# Side-chain replacements in a minibinder against ribosomal protein eL14

An arginine near the middle of the target site meets the starting binder in three ways: through a salt bridge, a hydrogen bond to the backbone and contact with a leucine. It belongs to the helical C-terminal region of large ribosomal subunit protein eL14 from Schizosaccharomyces pombe.

Target sequence: MEGFKRYVEVGRVVLVTKGEYTGKLAVIVDIVDHKRALIDSPCSEFPRQVIRYGSVVLTHIVMKLPRGARSGIVAKKWKAQDVCNKWASSAWAKKLEAKKVRSQLNDFDRFAVMRLKKQRREQVNVAVAKALKA

The binder has 68 residues, forming a short N-terminal loop and two helices.

Starting sequence: HYPMSLQGYRNLLNGIEAGLIREADQIIAGISDPERKRMWKIYKADLVDDLRQLKRDAVRQYNDVVAQ

Modelled complex:
């Protein structure tokens, strides 16, 4: 069953998925039109910019933010509302970190992880079959 | 011959989880490189979370069959 969709709105925290800033979090400061929004981030290396909605993914986090807030206000509100910790504690962020770390493993460790996962899945499958045997 | 009880089934699934944790901890204990050890700890948490989801699904399947 599909869940509710997240909406584009001022204060919505997004994850950038395309371009130089892929993987960075930003917040929608203003809506430009039906395809684009103005985003900003407290990261000094992330320029306040207009971005297409197809280049971001909406997160579950919505922060209270005045429309058109300048970068200083964005940074203050971001810190005050603990956006980084809210993201880091989410299941989504943890899965992304695990996936990123997996891509950095040497071949030996990657194989070991795959073996552990396969073995445990197989053990559960055997347990299911055993338990349901009449 | 006899169907397994719900508690027996949970014990079996919990044993599988304990085995995963034990094996992962043995691997982590054998790693001297701090960065590699950190990476393995992240993986252990992810593997355990995935297994716990499989366990919940397995218990739900058992309850659906036995309840009917």
């Amino acid at each position: 069953m599909e869940g509710f969709k997240r909406y584009v709105e001022v204060g919505r925290v997004v994850l950038v998925t395309k371009g130089e800033y892929t993987g960075k979090l930003a917040v929608i400061v203003d809506i430009v039109d039906h395809k684009r929004a103005l985003i900003d981030s407290p990261c000094s290396e992330f320029p306040r910019q207009v971005i297409r909605y197809g280049s971001v993914v909406l997160t579950h986090i919505v922060m209270k933010l005045p429309r058109g807030a300048r970068s200083g206000i964005v940074a203050k509100k971001w810190k005050a509302q603990d956006v980084c910790n809210k993201w880091a504690s989410s299941a989504w962020a943890k899965k992304l970190e695990a996936k990123k770390v997996r891509s950095q493993l040497n071949d030996f460790d990657r194989f070991a992880v795959m073996r552990l996962k396969k073995q445990r899945r197989e053990q559960v499958n055997v347990a299911v079959a055993k338990a349901l045997k009449a | 011959h006899y169907p397994m009880s719900l508690q027996g089934y949970r014990n079996l699934l919990n044993g599988i989880e304990a085995g995963l944790i034990r094996e992962a901890d043995q691997i982590i204990a054998g790693i001297s490189d701090p960065e590699r050890k950190r990476m393995w700890k992240i993986y252990k948490a992810d593997l355990v979370d995935d297994l716990r989801q499989l366990k919940r699904d397995a218990v739900r399947q058992y309850n659906d069959v036995v309840a009917q």

All structures and changes in binding described here are predictions, not measurements. Each variant is made from the incumbent, the best design up to that point, and is compared with it. Residues cited with numbers up to 68 are the binder's, and those with higher numbers are the target's.

1. Leu47 to Val alters a second-helix residue that rests against target Leu116 and Lys117. By the model's reckoning, this variant is a weaker binder than the starting design, which stays the incumbent. Valine reaches the same partners, but Trp40 loses Leu116 and Glu23 loses its salt bridge to Arg115, among other shifts. Valine branches close to the backbone, which may suit this helical position poorly and disturb its neighbours.

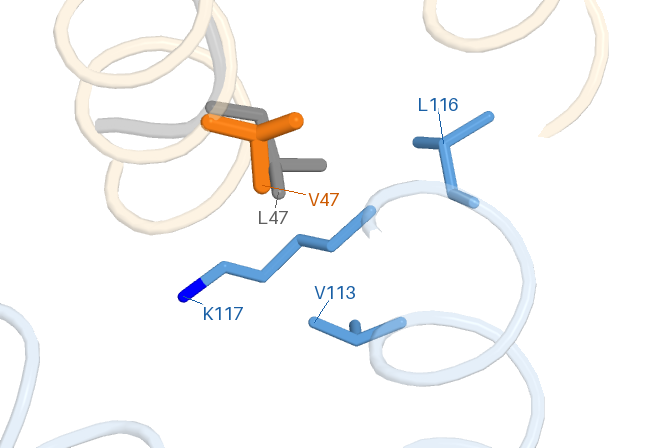
Leu47 to Val near target Val113, Leu116 and Lys117, with the old side chain gray, the new one orange and target residues blue. These views use one predicted model apiece and draw its polar contacts as dashes; the text counts only contacts that most of the models share.

2. The binder is changed by Pro3 to Tyr, at a loop position with no lasting target contact. What follows for predicted binding is enhancement, and the variant becomes the incumbent. Tyr3 lies against target Leu132, and Leu51 gains contact with Arg120. The aromatic ring probably helps by covering a hydrophobic side chain that proline does not reach, although removing proline may also free the loop.

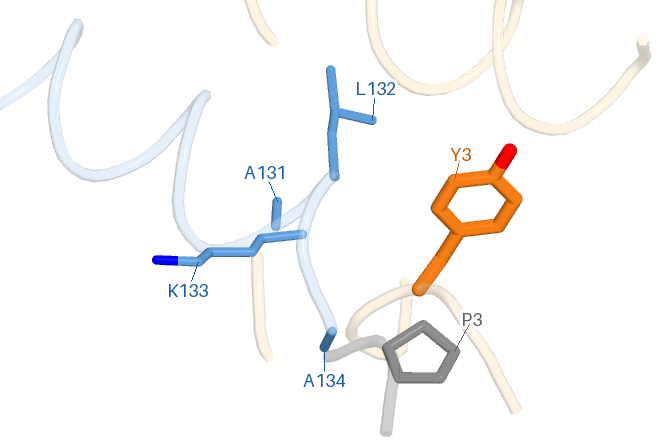
Pro3 to Tyr beside target Ala131, Leu132, Lys133 and Ala134.

3. Tyr2 to Trp enlarges a loop residue that only grazes target Lys133 and Ala134. In terms of modelled binding, the replacement leaves the binder on par with the incumbent, and it is not kept. Trp2 settles against Ala134. Farther away, Tyr43 gains hydrogen bonds to the target backbone while Arg38 and Asp46 each lose a salt bridge, so gains and losses may cancel.

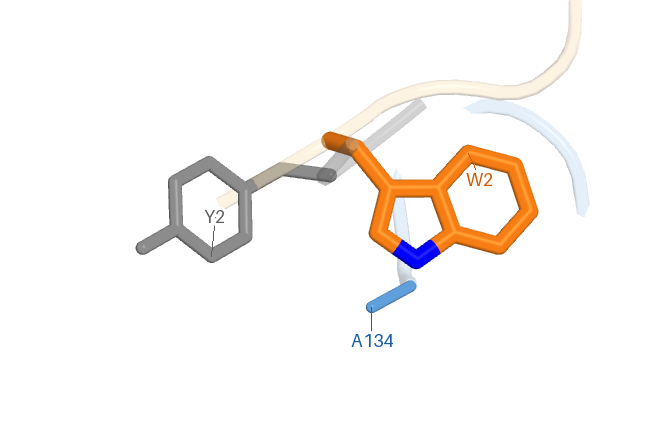
Tyr2 to Trp beside target Ala134.

4. Met39 to Trp and Gln61 to Ala come together in the second helix. Met39 contacts target Val101 and Gln104, while Gln61 brushes Val128 and Leu132. The model rates this variant a weaker binder than the incumbent. Trp39 keeps methionine's partners, Ala61 has no stable contact, and the salt bridges from Arg38 to Glu97 and Asp46 to Arg102 disappear. The bulky ring may displace the helix, but neither replacement can be blamed alone.

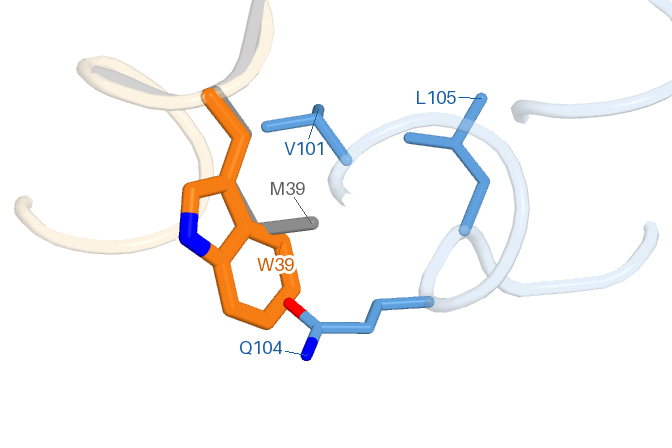
Met39 to Trp with target Val101, Gln104 and Leu105.

5. The first helix is changed by Leu12 to Met, where leucine sits against target Ala127. No net effect on binding is predicted, and Leu12 stays. Methionine touches the same alanine, with some reshuffling of contacts elsewhere. Either nonpolar side chain seems able to cover this small patch.

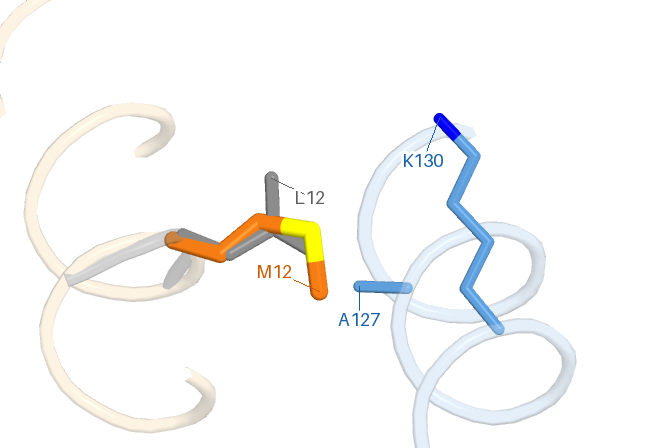
Leu12 to Met near target Ala127 and Lys130.

6. Tyr9 to Leu is paired with Ala24 to Thr in the first helix. Tyr9 covers target Ala127, Val128 and Ala131, whereas Ala24 has no consistent partner. In terms of predicted binding, the pair makes the binder superior to the incumbent, and both replacements are carried forward. Leu9 retains the alanines, Thr24 skims Leu116, and Gln61 now rests on Val128. Leucine may fit this shallow nonpolar surface more easily than tyrosine, though its share cannot be separated from threonine's.

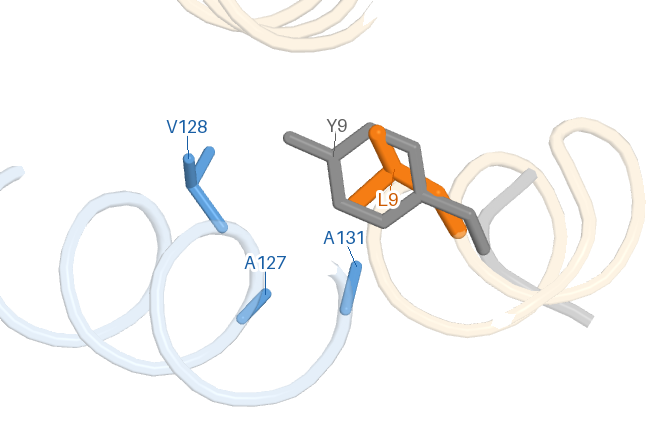
Tyr9 to Leu facing target Ala127, Val128 and Ala131.

7. Asp49 to Glu lengthens a second-helix acid that makes no regular contact with the target. By the model's reckoning, the variant is as good a binder as the incumbent, which is retained. Glutamate finds no partner either, so keeping the charge while adding a little reach apparently changes nothing at the interface.

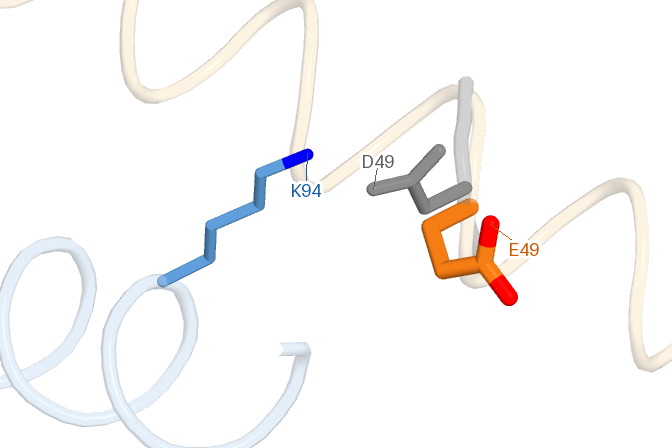
Asp49 to Glu with target Lys94.

8. The binder is changed by Arg36 to Lys, at a second-helix position that forms a salt bridge with target Asp109. The computed result is no net change in binding, and Arg36 remains. Lysine preserves the bridge, while Trp40 loses its hydrogen bond to Asp109 and its contact with Leu116, and Met39 leaves Leu105. These losses appear to cost little here.

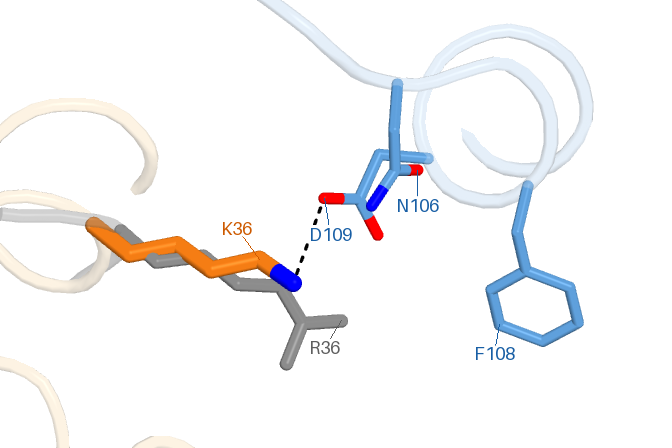
Arg36 to Lys near target Asn106, Phe108 and Asp109.

9. Leu47 to Ala removes most of the side chain that meets target Leu116 and Lys117. For binding the target, this is expected to leave the design on par with the incumbent, and it is not adopted. Ala47 has no lasting contact, and Asp50 loses its salt bridge to Lys117. Leucine's contacts thus seem dispensable, which suggests that valine's earlier penalty comes from its shape or lower helix preference and not from its smaller size.

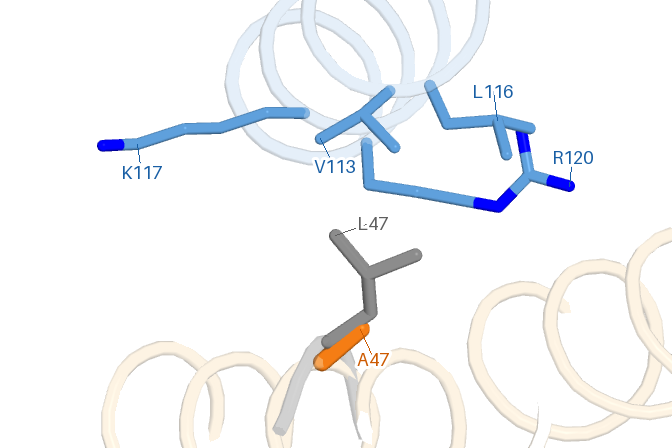
Leu47 to Ala with target Val113, Leu116, Lys117 and Arg120.

10. Asp49 to Tyr puts a ring in place of the acid that has no stable target partner. The model makes this variant as good a binder as the incumbent, so Asp49 stays. Tyr49 reaches target Ala91 and Lys95, and Tyr2 gains a backbone hydrogen bond to Ala134. These additions lie at the edges of the interface and may be too exposed to matter.

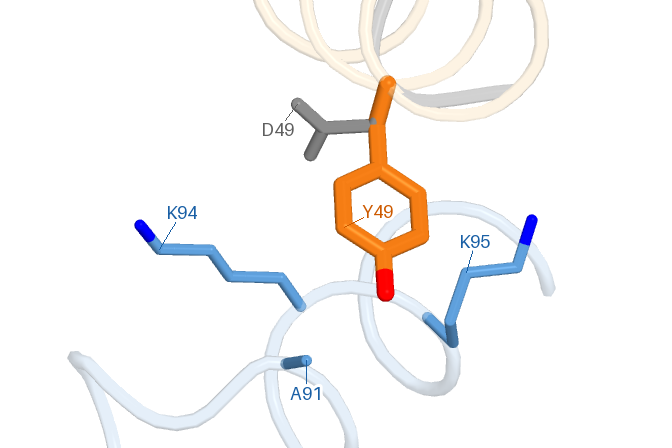
Asp49 to Tyr near target Ala91, Lys94 and Lys95.

11. The loop is changed by Met4 to Asp. Methionine lies against target Lys130 and Ala131 and shares a backbone hydrogen bond with the latter. What follows for modelled binding is no net effect, and Met4 is retained. Asp4 has no persistent contact and Tyr3 leaves Leu132, while Leu9, Tyr43 and Leu47 gain nonpolar contacts. Those gains might compensate, but the contacts do not clearly explain the tolerance.

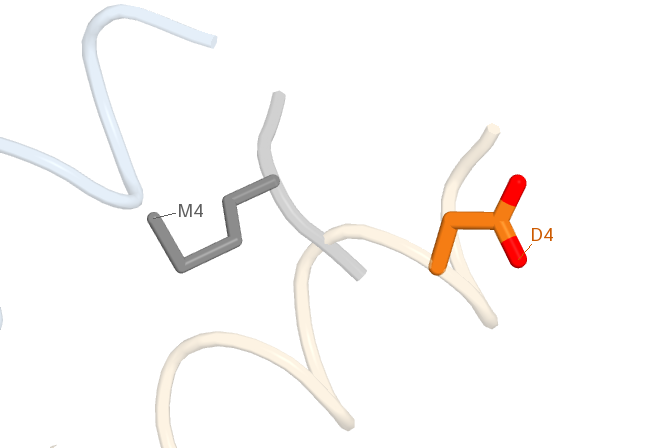
Met4 to Asp, with the old binder laid onto the new pose and no target residue close enough to draw.

12. Leu20 to Glu introduces a charge where the first helix leans on target Leu116 and Arg120, the central arginine. In terms of predicted binding, this makes the binder inferior to the incumbent. Glu20 forms a salt bridge with Arg120 but gives up Leu116, and both Asp46 and Asp50 lose their bridges to Lys95. The new ion pair probably fails to repay the lost contacts and the cost of drawing a carboxylate out of water.

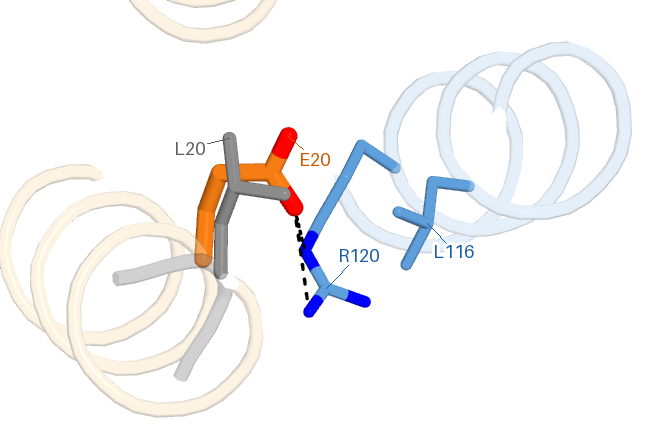
Leu20 to Glu facing target Leu116 and Arg120.

13. Tyr2 to Asn places a small polar residue where the ring lightly touches target Lys133 and Ala134. By the model's reckoning, the variant binds as well as the incumbent, and it is not carried forward. Asn2 makes a backbone-to-backbone hydrogen bond with Ala134. Such a bond needs no particular side chain and probably adds little between two chain ends.

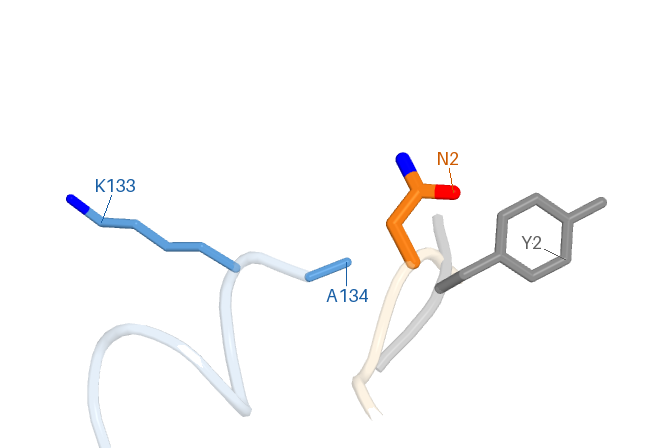
Tyr2 to Asn beside target Lys133 and Ala134.

14. The second helix is changed by Tyr43 to Ile. Tyrosine contacts target Arg102 and Val113 and also forms a hydrogen bond with the arginine. The predicted consequence is enhanced binding, and this variant becomes the incumbent. Ile43 sits against Val101 and Arg102, without the hydrogen bond or the Val113 contact. A compact aliphatic group may fit the valine and the arginine's hydrocarbon stem better than a long ring with a polar tip.

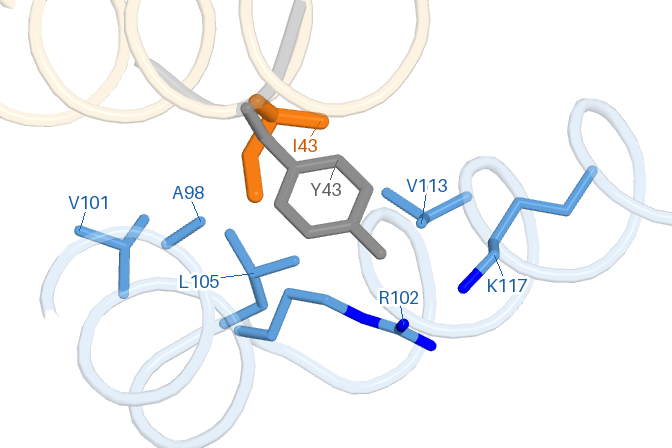
Tyr43 to Ile among target Ala98, Val101, Arg102, Leu105, Val113 and Lys117.

15. Leu9 to Met accompanies Arg36 to Asn. Leu9 touches target Ala127 and Ala131, and Arg36 pairs with Asp109. In computed binding, the variant is on par with the incumbent, and neither replacement is kept. Met9 shifts to Val128 and Ala131, while Asn36 holds no target residue. The salt bridge looks dispensable, unless a gain from methionine masks its loss.

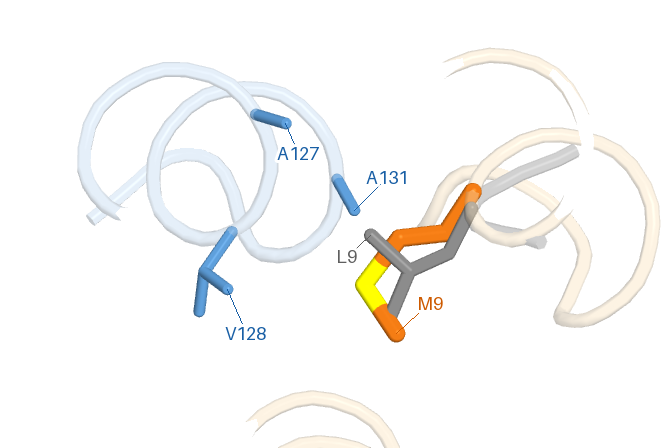
Leu9 to Met facing target Ala127, Val128 and Ala131.

16. Tyr2 to Leu gives an aliphatic side chain to the loop position that skims target Lys133 and Ala134. The model judges this variant as good a binder as the incumbent, which stands. Leucine makes the same faint contacts, suggesting that there is no pocket here to reward a hydrophobic group.

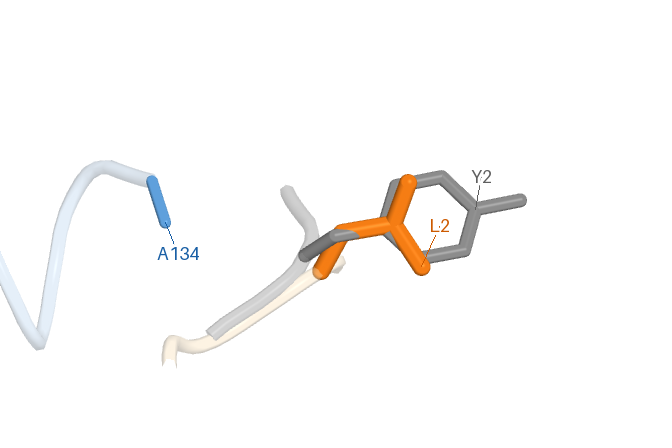
Tyr2 to Leu beside target Ala134.

17. The binder is changed by Arg36 to His, replacing the salt-bridge partner of target Asp109. No net effect follows for predicted binding, and arginine stays. His36 forms a hydrogen bond with Asp109, while Glu23 loses its bridge to Arg115 and Met39 loses Leu105. Taken with lysine and asparagine, histidine suggests that this position does not require a positive charge.

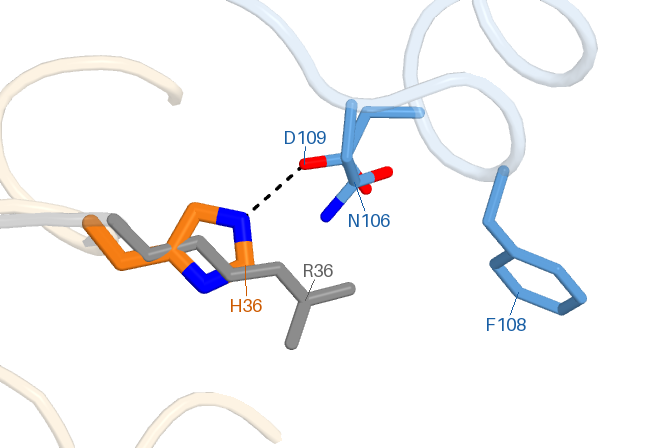
Arg36 to His near target Asn106, Phe108 and Asp109.

18. Tyr2 to Lys is combined with Leu47 to Gln. Tyr2 grazes target Lys133 and Ala134, and Leu47 lies against Leu116 and Lys117. In terms of binding the target, the pair is predicted to leave the binder level with the incumbent, and it is not adopted. Lys2 stays marginal, Gln47 only brushes Val113, Leu116 and Lys117, and Ile43 loses Arg102. As with alanine, close packing at position 47 appears optional.

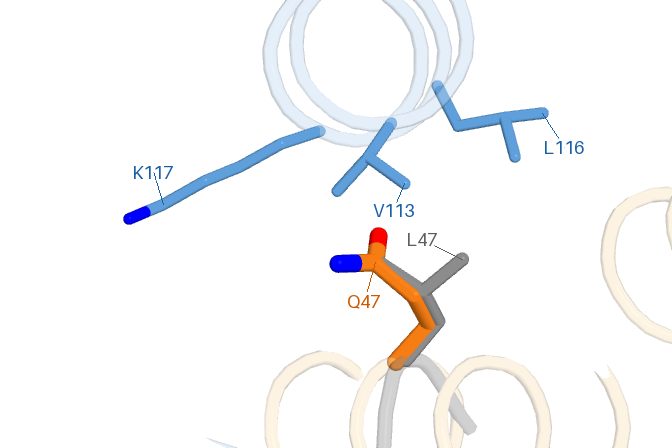
Leu47 to Gln near target Val113, Leu116 and Lys117.

The best design overall is variant 14, which carries Pro3 to Tyr, Tyr9 to Leu, Ala24 to Thr and Tyr43 to Ile. Its predicted binding is far better than that of the starting design, and its interface is modelled with moderate confidence.

Final sequence: HYYMSLQGLRNLLNGIEAGLIRETDQIIAGISDPERKRMWKIIKADLVDDLRQLKRDAVRQYNDVVAQ

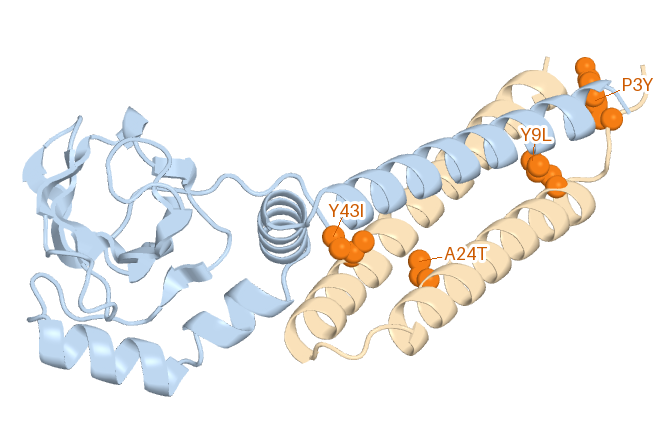
The whole final complex, with the target pale blue, the binder pale orange and side chains that differ from the start as orange spheres.

The predictions favor a binder that lays nonpolar side chains along the target's helices and flanks them with charges. Toward the target's C-terminus, Tyr3, Tyr62 and Val65 meet Leu132, while Leu9, Leu12, Leu13 and Ile16 cover Val124, Ala127 and Ala131. In the middle, Gly19, Leu20 and Glu23 surround Arg120, and Trp40 spans Asp109, Ala112, Val113 and Leu116. At the other end, Met39, Ile42 and Ile43 gather around Val101, and Asp46 and Asp50 pair with target lysines. Many of these positions, including Trp40, are never varied, so their importance is inferred from the structure alone.

Among the varied positions, the predictions favor tyrosine over proline at 3, a compact aliphatic residue at 43, a hydrophobic one at 20, and leucine at 9 together with threonine at 24. Positions 2, 4, 12, 36 and 49 tolerate the replacements tried without benefiting from them. The predictions disfavor valine at 47, although alanine and glutamine are tolerated there, and tryptophan at 39 combined with alanine at 61. They also disfavor trading Leu20 for glutamate, even with the target's arginine in reach.